Designing a minibinder against a B-like cyclin

A tryptophan on one of the target's helices is the landmark of this site, offering a binder a broad aromatic surface amid asparagines and a glutamine. The target is a B-like cyclin from a flowering plant (Magnoliopsida), and the binder is a 63-residue minibinder with three helices. All structures here are computed, and each effect comes from a prediction of how well the two chains fit together, with nothing measured.

Target sequence: MAGYSSGDVSHHGTYEGGSDKHSQDKPEDGGRWYFFRKEIEDNSPSRRDGVDLKKEAYLRKSYCTFLQDLGMRLKVPQVTIATAIIFCHRFFLRQSHAKNDRRTIATVCMFLAGKVEETPRPLKDVILVSYEIINKKDPTAVQRIKQKEVYEQQKELILLGERVVLATLGFDLNVQHPYKPLVEAIKKFKVAQNALAQVAWNFVNDGLRTSLCLQFKPHHIAAGAIFLAAKFLKVKLPSDGEKVWWQEFDVTPRQLEGWVPTFYSSTLLYKDQLSAFFLFHA

Starting binder: MRDDDDLTDIAFERFREYLAERYGISRDLDPEELKETGFSVFISLIENDEDVDELINFFFFIF

The tryptophan is the target's W201. The binder's first helix lies against the target's D69 and M72, its second runs along V183 to W201, and its third reaches both W201 and the region around Q78, I81 and Y179. Every mutation is in the binder, and each variant is made from and compared with the incumbent, the best design so far.

The first variant changes F to E at position 39 and F to W at position 42. In helix 2, F39 rests against the target's N194, A197, Q198 and W201, and F42 against V183 and I186. Predicted engagement with the target fades sharply, and the starting design stays. The variant cannot be placed with confidence. Burying a charge or crowding in a larger ring could each be responsible.

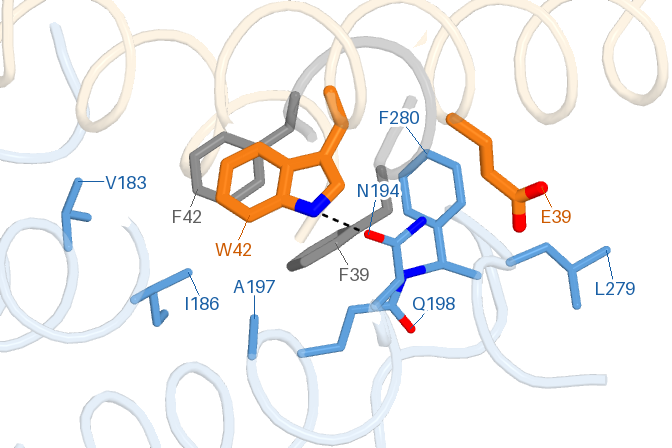
F to E at 39 and F to W at 42 near the target's V183, I186, N194, A197 and Q198, with old side chains gray, new ones orange and target residues blue. Here and below, any dashes link polar atoms that lie close in one sampled model; some don't hold up in repeat predictions, and the text doesn't count them.

Next comes I to M at position 10, in helix 1, where the isoleucine touches the target's M72. The prediction is a tighter binder, and this becomes the incumbent. M10 keeps the same partner, while the binder's N57 gains contact with the target's Q78. A flexible, unbranched side chain may settle more comfortably against M72.

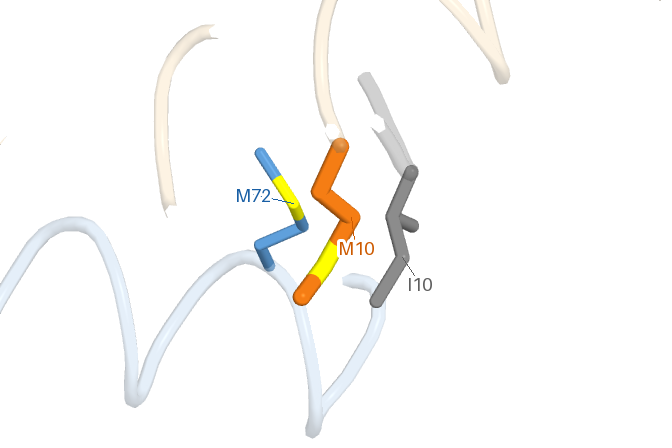
I to M at 10, with the target's M72.

In helix 3, F59 lies against the target's W201 and hydrogen-bonds through its backbone to N205. Given F to M at position 59, the binder is expected to bind worse, so the incumbent stands. Methionine only grazes W201, the hydrogen bond goes, and the binder's F60 loses the target's Q68. A thin chain probably covers the tryptophan less well than a ring.

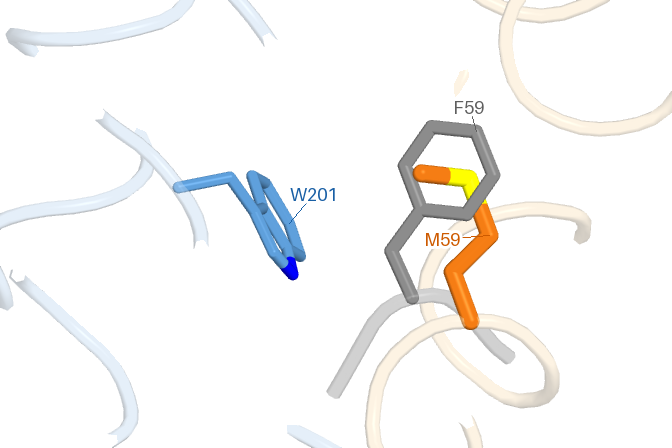
F to M at 59, with the target's W201.

The following variant has F to H at position 60. F60 sits among the target's Q68, Q78, I81, A82, Y179 and L208, with a backbone hydrogen bond to N205. With this mutation, predicted affinity falls steeply, and the incumbent is kept. Histidine retains only Q78 and Y179. Its smaller, polar ring seems poorly suited to the aliphatic part of this pocket.

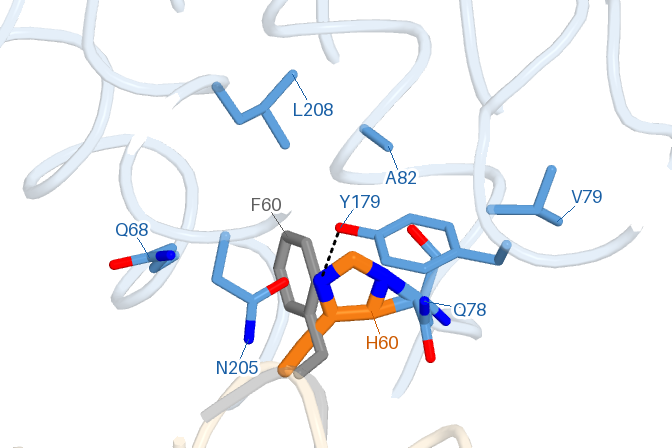
F to H at 60, with the target's Q68, Q78, A82, Y179, N205 and L208.

Two mutations then arrive together, M to D at position 1 and T to L at position 8. The terminal M1 brushes the target's T65, and T8, in helix 1, has no lasting partner. Modelled engagement intensifies, and both are carried forward. Neither new residue holds a steady contact. The binder's D4 gains contact with the target's T65, while its R14 loses a hydrogen bond and its D49 a salt bridge. These shifts do not explain the gain, and neither mutation can be credited alone.

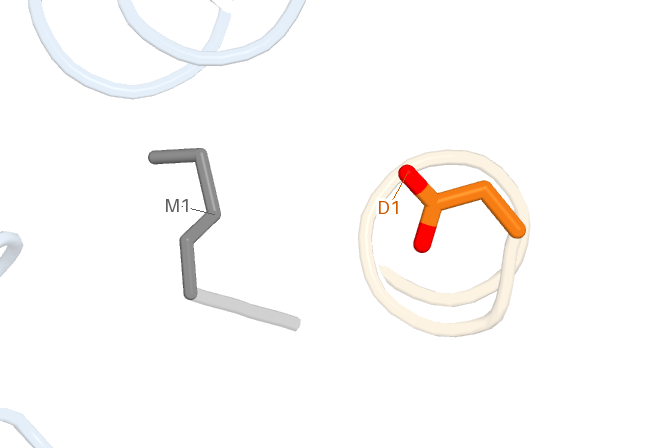
M to D at 1, with the old binder laid onto the new pose and no target residue close enough to draw.

Another pair is R to V at position 14 and F to A at position 59. R14, in helix 1, leans on the target's M72, and F59 on W201. The binder is predicted to be far looser than the incumbent, and both are dropped. The pose shifts: V14 has no steady partner, A59 touches the target's Y179 and W201, and the binder's D4 loses its salt bridge to R209. Shortening two interface side chains plausibly unseats the binder, though their shares cannot be separated.

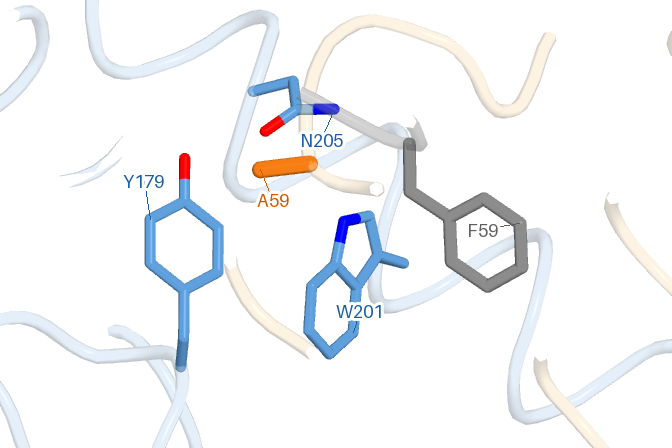
F to A at 59, with the target's Y179, W201 and N205.

F to H at position 60 returns on the newer incumbent, where F60 fills the same pocket. Given this mutation, the binder is expected to bind much worse, and F60 stays. This time no reliable pose emerges. Agreement across two backgrounds strengthens the inference that the pocket needs a large nonpolar side chain.

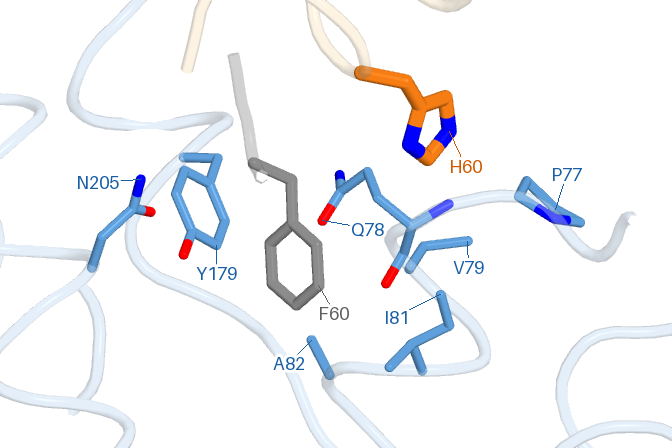
F to H at 60, with the variant laid onto the earlier design's pose near the target's Q78, I81, A82, Y179 and N205.

The next mutation is F to M at position 39, replacing the ring that meets the target's N194, A197, Q198 and W201. Predicted affinity rises, giving a new incumbent. M39 gives up W201 but keeps the other three. The binder's E36 now hydrogen-bonds to the target's N194 through its backbone, and its D49 regains a salt bridge with K187. A slender, flexible side chain may let helix 2 seat better.

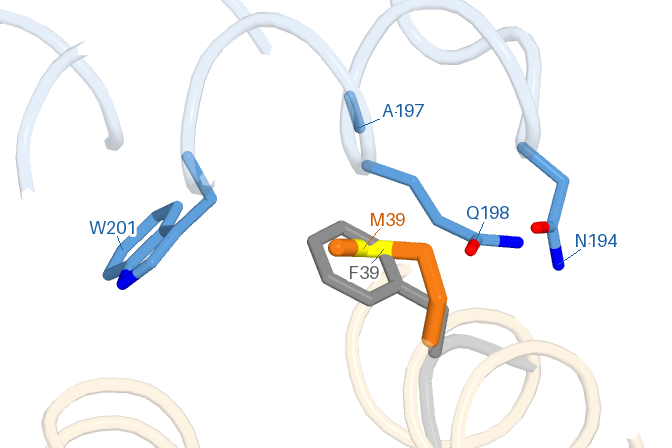
F to M at 39, with the target's N194, A197, Q198 and W201.

A to S at position 11 is paired with S to Q at position 44. A11, in helix 1, only skims the target's M72, and S44, in helix 2, has no regular contact. Computed engagement remains about steady, and neither is adopted. S11 still skims M72 and Q44 finds no partner, as might be expected of peripheral positions.

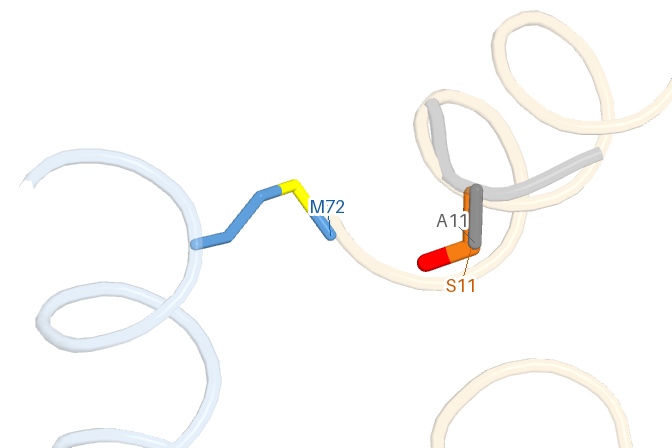
A to S at 11, with the target's M72.

D to L at position 6 comes with R to K at position 22, both at helix 1 sites that make no lasting contact with the target. The prediction puts this binder on par with the incumbent, which is retained. The new side chains also stay clear of the interface, which probably explains the indifference.

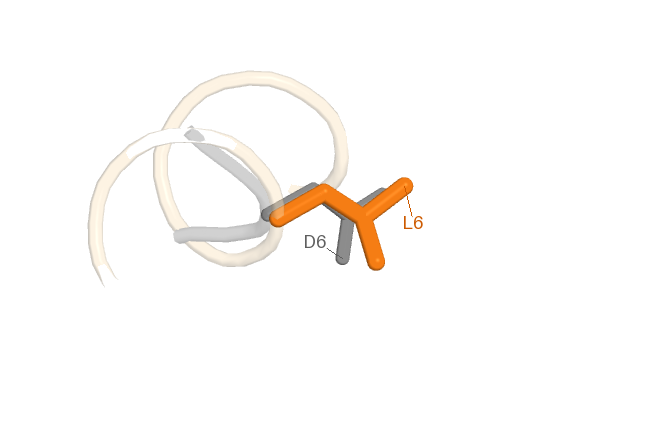
D to L at 6, with no target residue close enough to draw.

Back in helix 3, F61 nestles against the target's Q68, M72 and I81. Given F to N at position 61, the binder is predicted to bind far worse, and the mutation is discarded. Asparagine holds no steady contact, the pose moves, and the binder's D4 lets go of the target's T65. A short amide presumably cannot replace a ring against methionine and isoleucine.

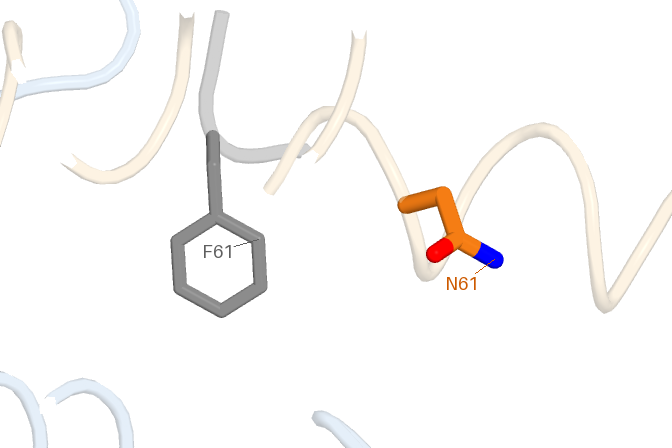
F to N at 61, with the old binder laid onto the new pose and no target residue close enough to draw.

F to M at position 59 is now revisited, with F59 still against the target's W201 and backbone-bonded to N205. Expected affinity falls a long way, so the incumbent holds. Methionine does reach W201 here, but the hydrogen bond disappears again, as does contact between the binder's F60 and the target's Q68. The ring may both cover W201 and hold the neighboring backbone in place.

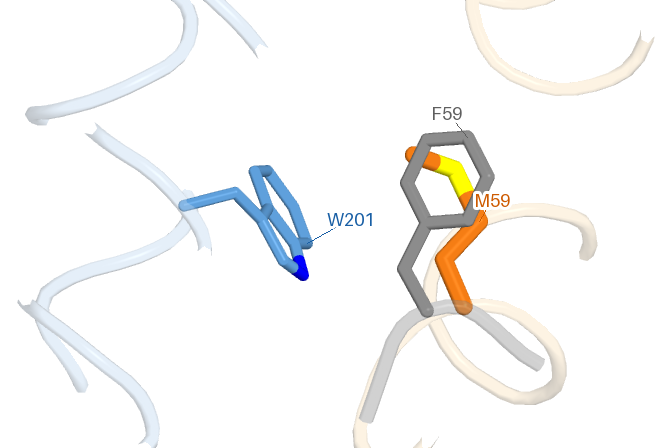
F to M at 59, with the target's W201.

Then comes M to L at position 39, where methionine spans the target's N194, A197 and Q198. Predicted engagement fades markedly, and M39 remains. Leucine keeps only Q198, and the binder's E36 loses its backbone bond to the target's N194. Since phenylalanine and methionine both reach all three partners, hydrophobicity alone seems insufficient: the shorter, branched leucine probably has the wrong shape.

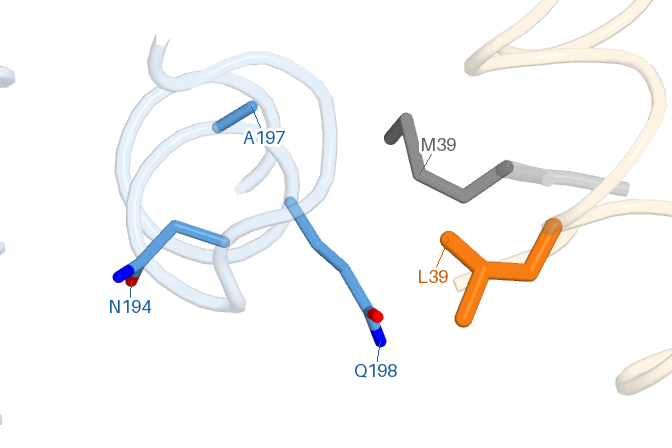
M to L at 39, with the target's N194, A197 and Q198.

One turn away in helix 2 is K to D at position 35, replacing a lysine that has only fleeting contact with the target's Q198. The modelled binder is far looser than the incumbent, and K35 is kept. No trustworthy pose is found. So slight a contact does not explain the loss, although reversing a charge in an already acidic binder might disturb the helix.

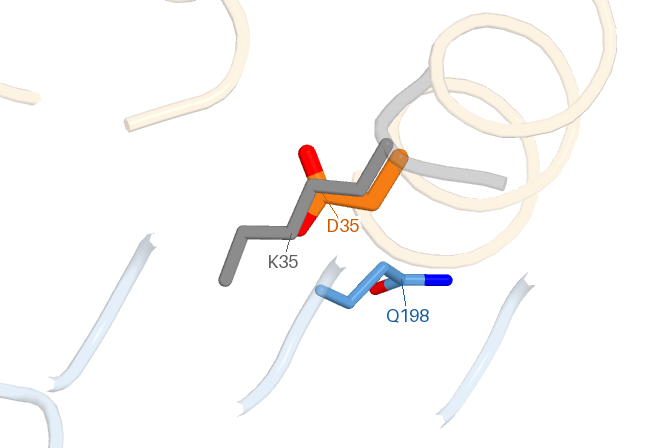
K to D at 35, with the variant laid onto the earlier design's pose near the target's Q198.

At the binder's C terminus, F63 lies across the target's Q198, W201 and N202, with backbone hydrogen bonds to N202 and N205. Given F to L at position 63, the binder is expected to bind much worse, and the incumbent stays. Leucine still touches Q198 and W201 but loses N202 and both hydrogen bonds. The flat ring probably positions the chain end for those bonds.

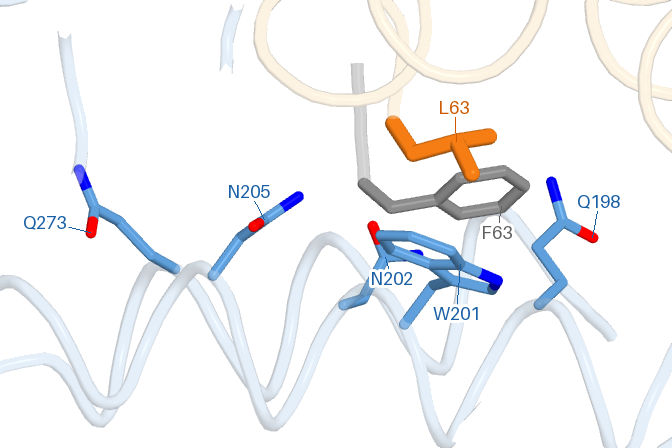
F to L at 63, with the target's Q198, W201, N202 and N205.

The best design overall carries M to D at position 1, T to L at position 8, I to M at position 10 and F to M at position 39. It is predicted to bind far better than the start, with a confidently modelled interface.

Final binder: DRDDDDLLDMAFERFREYLAERYGISRDLDPEELKETGMSVFISLIENDEDVDELINFFFFIF

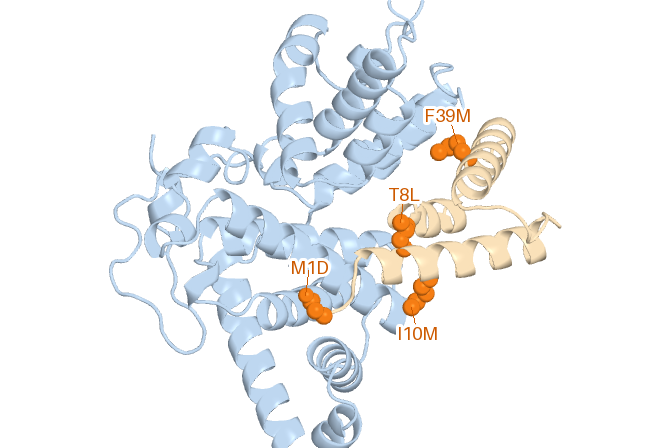
The whole final complex, with the target pale blue, the binder pale orange and side chains that differ from the start as orange spheres.

For this target, the predictions favor a cluster of phenylalanines at the binder's C-terminal end. F59 and F63 cover the target's W201 and offer backbone hydrogen bonds to N205, F60 fills the pocket lined by I81, A82, Y179 and L208, and F61 meets M72 and I81. They also favor methionine at binder position 10, against the target's M72, and at 39, along N194, A197 and Q198. The binder's L7, F42 and I46 add nonpolar contact, and its D4 and D49 form salt bridges with the target's K61, R209 and K187, though none of these five is tested alone.

The predictions argue against smaller or polar replacements for the four terminal rings, leucine at 39 and aspartate at 35. D1 and L8 are favored only as a pair, while positions 6, 11, 22 and 44 appear to tolerate the changes tried.